Engineer: A phenylalanine sits in a loop near the very end of our target, a TetR family transcriptional regulator from Cyanophyceae. The target sequence is: MTTHERLTRQNWLETGLNLLGTHGEKALTIERLCKITNRSKGSFYHHFKNRDEFTVAILEHWQSEYTDRIISTVDRLDNLAERRQTLDRLVARLDSQIERAIRNWSGSDERVWQVLKSVDEKRIEYVAKLIGDSGQLERKIALELAIIEYATFIGLQHLYPDAEDVWIEQIFLRLAQLTVSFND

The starting minibinder, 66 residues long, is: MYYAAMMLVYYAFAARAARKNGGDKEKLRKVRDFARELWEKFGSEMSDEQRELLLKIIEKLEEILK

Backbone model:
């Protein structure tokens, strides 16, 4: 696959993710994708055999770009503080609409559910690694804390989809304050 | 803009565990060094409330480690 073909294929996939986030999985039609991209159905079929293959490719693209690449980028850093800060910065750039749409879709599609399960496990495991290293915590405790952090992150995406980053930060700050404010 | 505060939750658990286990100060020094580096390298990206909380935790760790 040439560089031009890879960039064009990625453009279809990113368009599909954005459409999924704004209008849900039922909006993922070849006709809508072509209209948005101003490209022909022939151009679509050059990259994807059918809509089913496009669906699989979207999920693989999402996992690769918004989980695997983030983890690898963070994990190349030698410094723990830089790892945590870089992870937080990259995660803040995730599109909550896309994240919610994929989780909603998993309720009606087994393939989506399997990919989402794998992504959730990878994300939790990596956060637990950083927590354990940074806090010098036993594996069991680090994992439980990672689950709490991740579940809060996911819950806020669903409960408060329009929340600003500063408000989300205040929620996590309150949690931190509870643990610091206990009587030593 | 992010959840540096959650790392401070993890410090609180580490400090408590170290006190219960006879005060493993080497682990606490690593946690203190991590907290100091967050302050020094990324403090300007934190809110005033986050910085105040992080400073309080650093001071508490320093007191325990003296």
């Amino acid at each position: 696959m040439t560089t031009h073909e890879r960039l064009t294929r990625q453009n279809w996939l990113e368009t599909g993710l954005n459409l999924l986030g704004t209008h849900g999985e039922k909006a993922l039609t070849i006709e809508r994708l072509c209209k948005i991209t101003n490209r022909s159905k022939g151009s679509f079929y050059h990259h994807f055999k059918n809509r089913d293959e496009f669906t699989v490719a979207i999920l693989e693209h999402w996992q690769s770009e918004y989980t695997d690449r983030i983890i690898s980028t963070v994990d190349r850093l030698d410094n723990l503080a830089e790892r945590r800060q870089t992870l937080d910065r990259l995660v803040a750039r995730l599109d909550s609409q896309i994240e919610r749409a994929i989780r909603n879709w998993s309720g009606s599609d087994e393939r989506v559910w399997q990919v989402l399960k794998s992504v959730d496990e990878k994300r939790i495991e990596y956060v637990a690694k950083l927590i354990g290293d940074s806090g010098q915590l036993e594996r069991k405790i680090a994992l439980e804390l990672a689950i709490i952090e991740y579940a809060t992150f996911i819950g806020l995406q669903h409960l408060y989809p329009d929340a600003e980053d500063v408000w989300i930060e205040q929620i996590f700050l309150r949690l931190a304050q509870l643990t610091v404010s206990f009587n030593d | 803009m992010y959840y540096a505060a959650m790392m401070l939750v993890y410090y609180a658990f580490a400090a408590r565990a170290a006190r219960k286990n006879g005060g493993d100060k080497e682990k606490l020094r690593k946690v203190r060094d991590f907290a100091r580096e967050l302050w020094e390298k990324f403090g300007s990206e934190m809110s005033d409330e986050q910085r105040e909380l992080l400073l309080k935790i650093i001071e508490k760790l320093e007191e325990i480690l003296k």

Analyst: Every structure and outcome here is a model's prediction, untested by experiment.

Engineer: Does Y2G/A15K/K41L improve predicted binding over the start?

Analyst: Yes, a predicted improvement, and it becomes the incumbent. The start has no reliable placement; this design does. G2 grazes target E169, K15 grazes D184, and L41 brushes N79, A81 and E82. Such light contacts don't reveal which change matters.

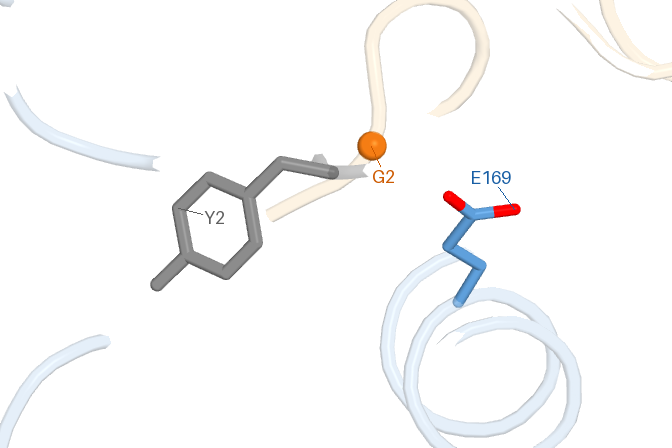
Y2G superposed near target E169, with the old side chain gray, the new orange and target residues blue. Dashes in these pictures mark polar contacts in a single prediction; the text follows the consensus of the predictions, so the two can differ.

Engineer: Is Y10F/K15R/I57L predicted to be the better binder?

Analyst: No, predicted far worse, with no dependable pose. Binder Y10 lies against target I131, S134, G135 and L137, while K15 is peripheral and I57 lacks steady contact. Losing the tyrosine hydroxyl is a suspect, though untested alone.

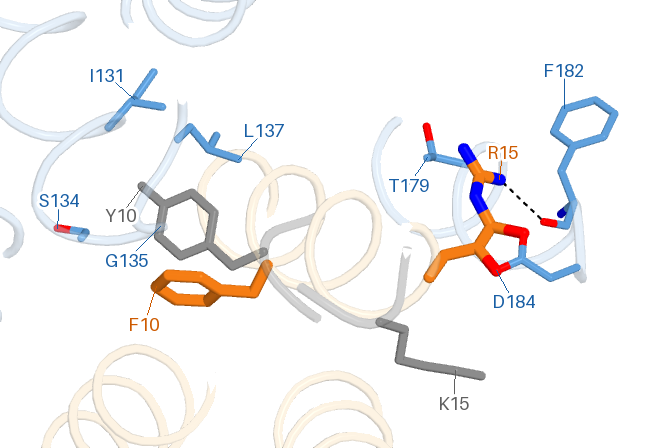
Y10F and K15R with target I131, S134, G135, L137 and D184.

Engineer: Is weaker binding predicted for M1L/K15L/F42H?

Analyst: Yes, much weaker binding is predicted, and placement becomes uncertain. Binder M1 rests on target E149 and F172, and F42 on A81, E82 and Q85. Both contacts are altered, and K15 loses its charge, so blame is unclear.

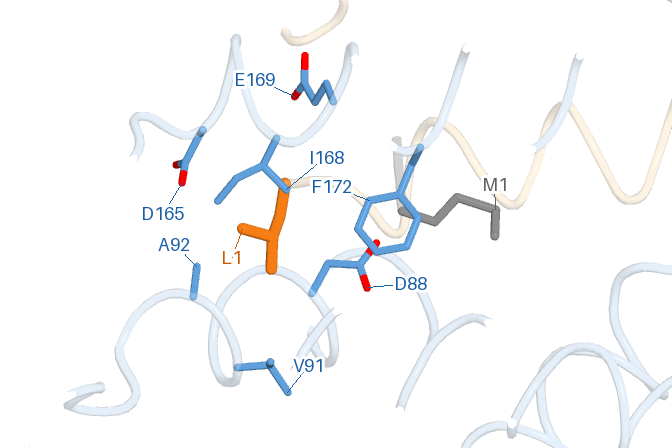
M1L superposed near target I168, E169 and F172.

Engineer: Does V31A impair predicted binding?

Analyst: Yes, predicted binding is severely impaired, with no settled pose. This helix 2 valine covers target G135. Glycine has no side chain, so the binder probably must supply the bulk, and alanine falls short.

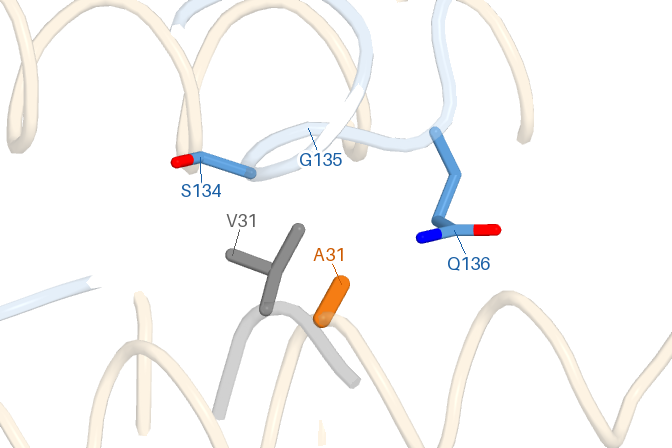
V31A with target S134, G135 and Q136.

Engineer: Any predicted binding penalty from F42H alone?

Analyst: Yes, a predicted penalty, and the pose becomes unreliable. Phenylalanine probably covers target A81 and the carbon stems of E82 and Q85 better than the smaller, more polar histidine.

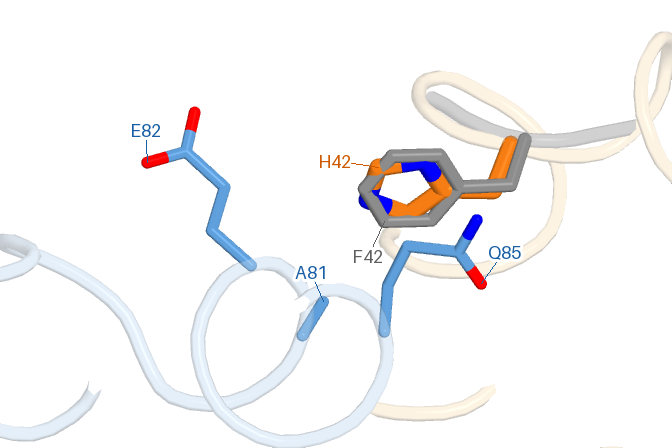
F42H with target A81, E82 and Q85.

Engineer: Does L38P/E49A represent an improvement?

Analyst: No, a predicted regression. Binder position 38 loses target A81, and 49 loses its faint touch on Q170 and L173. Despite gains elsewhere, binder V31 also leaves target G135. Proline may distort helix 2.

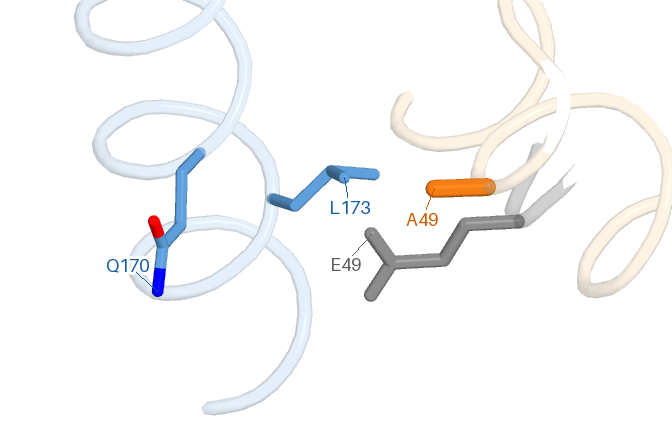
E49A with target Q170 and L173.

Engineer: Is A14W/F34Y predicted to bind better?

Analyst: Yes, predicted better, so it is the new incumbent. Where alanine made no steady contact, W14 reaches target Q136 and hydrogen-bonds to the G135 backbone. Y34 keeps phenylalanine's contacts with target L80, A81 and S134, and binder Y11 gains V180 and F182. Tryptophan's reach is a plausible cause, but isn't isolated.

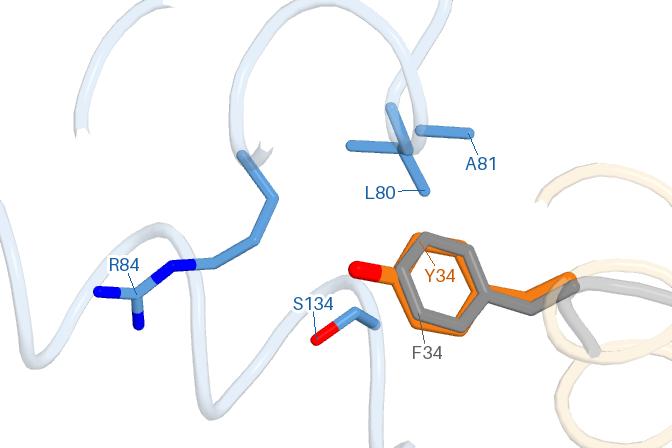
F34Y with target L80, A81, R84 and S134.

Engineer: Would you expect Y11E/A12L/L41E to bind less well?

Analyst: Yes, far weaker binding is expected, with no trustworthy placement. Binder Y11 covers target V180 and F182, A12 meets T179 and V180, and L41 lies near E82. Charge on a greasy patch, crowding or repulsion could each contribute.

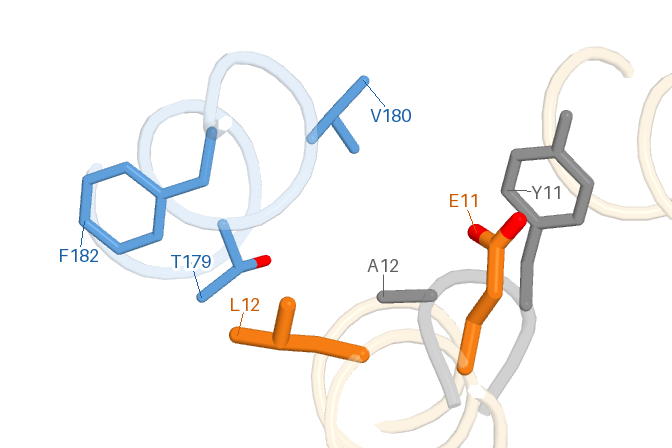
A12L and Y11E with target T179, V180 and F182.

Engineer: Does A5E/K30E/L41I impair modelled binding?

Analyst: Yes, severely in the prediction, which finds no firm pose. Binder A5 nestles against target F172 and L173, an unpromising home for a carboxylate. But K30, lying on target Q136, also reverses charge, and peripheral L41 changes shape.

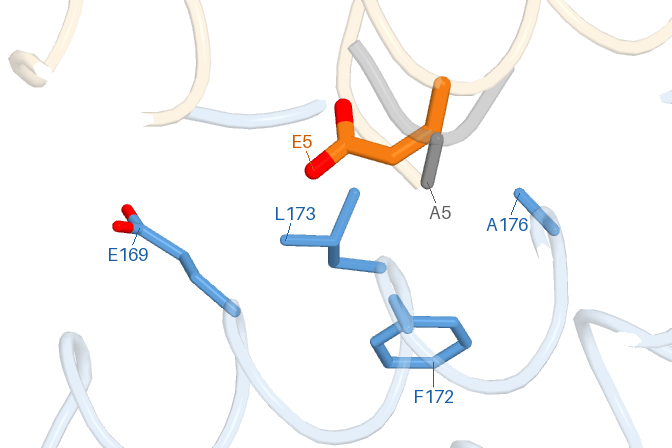
A5E with target E169, F172, L173 and A176.

Engineer: Any penalty from A5L/V31Y/F42Y?

Analyst: Yes, a large predicted penalty, and placement is uncertain. All three grow at existing contacts: position 5 against target F172 and L173, 31 against G135 and Q136, and 42 against A81, E82 and Q85. Crowding is plausible.

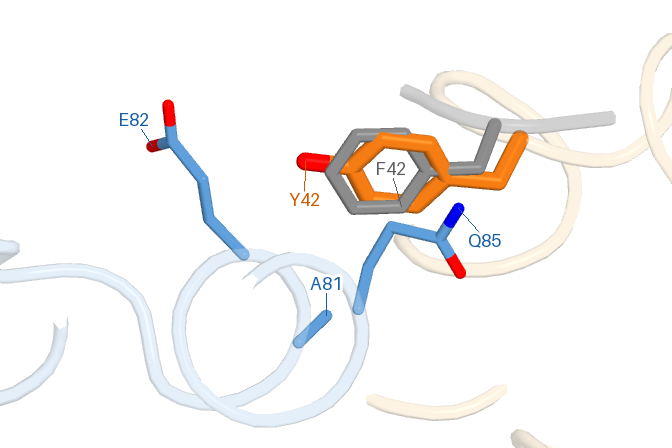
F42Y with target A81, E82 and Q85.

Engineer: Is F42R an improvement?

Analyst: No, a large predicted regression, without a credible pose. Arginine might seem suited to target E82, but, as with histidine, the result suggests this spot prefers a nonpolar face.

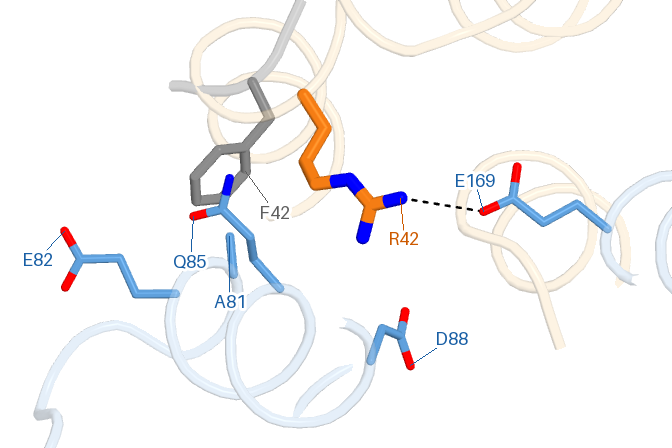
F42R with target A81, E82, Q85 and D88.

Engineer: Is F13Y predicted to be the better binder?

Analyst: Yes, predicted better, and it takes over as incumbent. This helix 1 ring stays on target L137 and I141 but loses L145. No new hydrogen bond appears, so the contacts don't explain the gain.

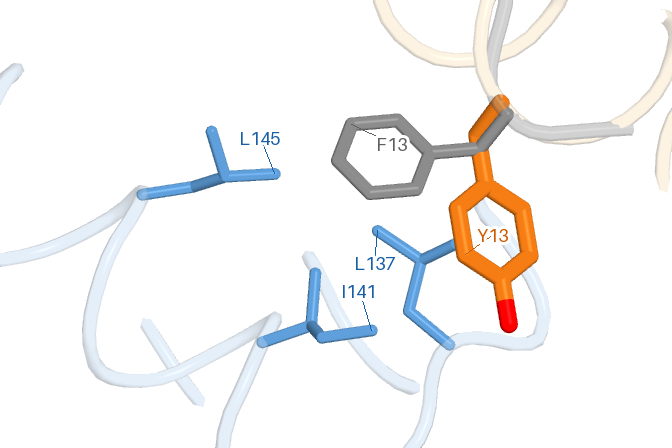
F13Y with target L137, I141 and L145.

Engineer: Is weaker binding expected from Y3W?

Analyst: No, comparable binding is expected, so the incumbent stays. Either ring rests on target Q85. Binder L38 gains Q85 and L41 gains E82, while Y10 loses its hydrogen bond to target S134; such shifts may cancel.

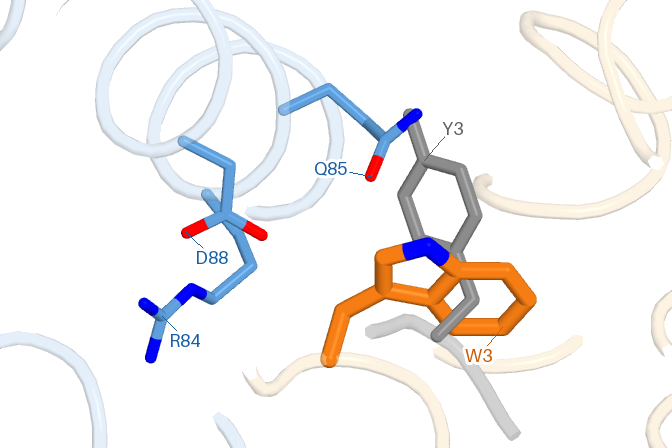
Y3W with target R84, Q85 and D88.

Engineer: Does M1Y/Y13L impair predicted binding?

Analyst: Yes, predicted binding is badly impaired, and the pose is unresolved. Binder M1 lies on target E149 and F172, its backbone hydrogen-bonding to E149. A rigid ring may not fit there, or leucine may cover target L137 and I141 poorly.

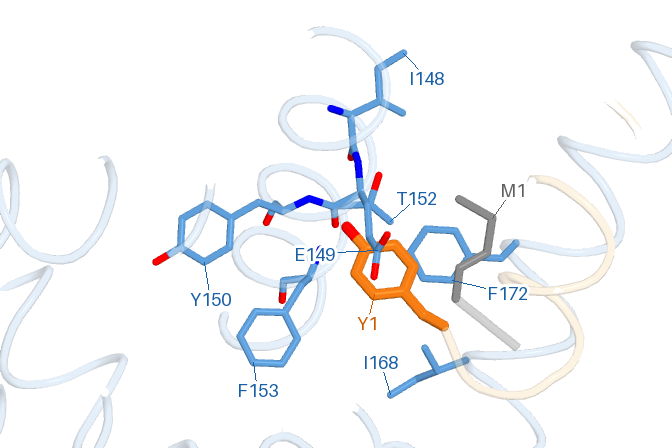
M1Y superposed near target I148, E149 and F172.

Engineer: Any penalty from V9I/L53I/I57V?

Analyst: None; it's a predicted bonus, and our new incumbent. Binder I9 keeps target L145, V57 keeps F182, and I53 keeps L173 while releasing F182. Binder E49 gains a hydrogen bond to target Q177. Together, these conservative changes may refine the hydrophobic fit.

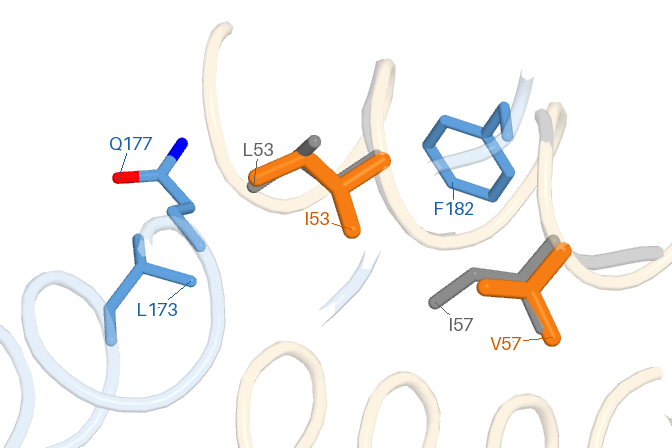
L53I and I57V with target L173, Q177 and F182.

Engineer: Does G2F/L41F/I53L represent an improvement?

Analyst: No, a large predicted regression, despite new contacts. F2 reaches target E149, I168 and F172, F41 spreads from E82 onto N79 and A81, and L53 regains F182. But binder M1 loses E149 and F172, hydrogen bond included, so F2 may be displacing it.

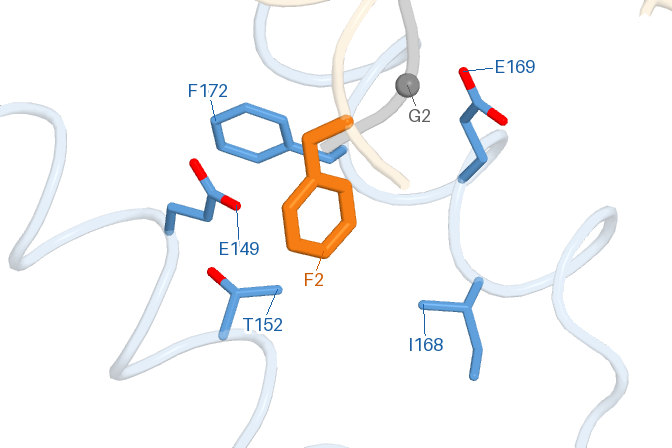
G2F with target E149, I168 and F172.

Engineer: Is A5I/K27R/F42L predicted to bind better?

Analyst: No, predicted far worse, with no convincing placement. Position 5 grows against target F172 and L173, 42 loses its ring beside A81, and 27 changes against Q136. Any of them could be responsible.

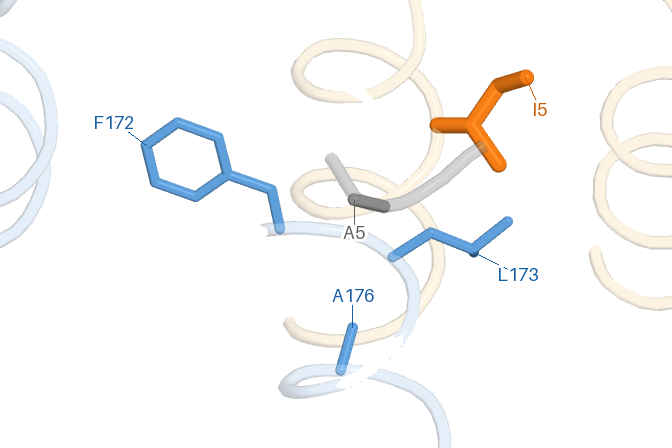
A5I superposed near target F172, L173 and A176.

Engineer: Would you expect M6R/S44D/K56R to bind less well?

Analyst: Yes, weaker binding is expected. R6 trades methionine's contact with target I131 for salt bridges to D88 and E149, but sits close to positively charged R84. Binder M1 also loses its hydrogen bond to E149. Position 44 still lacks steady contact and 56 stays on target F182, so R6 is the likeliest cause.

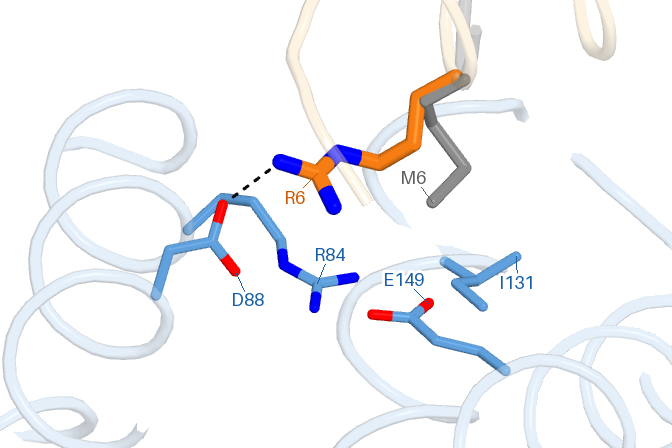
M6R with target R84, D88, I131 and E149.

Engineer: Which design is best overall?

Analyst: The one carrying Y2G/V9I/F13Y/A14W/A15K/F34Y/K41L/L53I/I57V. It is predicted to bind far better than the start, with a confident interface: MGYAAMMLIYYAYWKRAARKNGGDKEKLRKVRDYARELWELFGSEMSDEQREILLKVIEKLEEILK

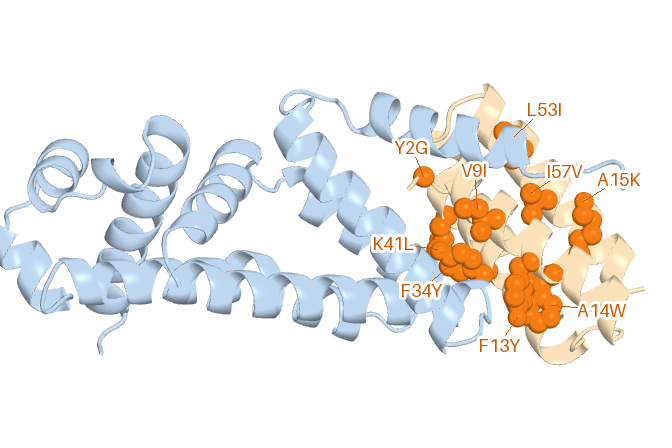
The final complex, with target pale blue, binder pale orange and changed side chains as orange spheres.

Engineer: What does this target want from a binder?

Analyst: The predictions favor broad nonpolar coverage with polar edges. On helix 1, that means aromatics: Y10 on target I131 and L137, hydrogen-bonding to S134; Y11 on V180 and F182; Y13 on L137 and I141; and W14 bonding to the G135 backbone. Binder M1 and a small A5 meet target F172, while M6 meets I131 and I9 meets L145.

On helix 2, the clearest preferences are valine at 31, over target G135, and phenylalanine at 42, over A81, E82 and Q85. Helix 3 offers branched hydrophobes, I53 and V57, to target L173 and F182. At the edges, binder R19 pairs with target D184, and E49 with Q177.

The predictions argue against shrinking position 31 or putting histidine or arginine at 42. Less certainly, since these changes come in groups, they disfavor bulk at 2 and 5, charge at 6 and 11, and proline in helix 2. New contacts that displace existing ones need not improve predicted binding.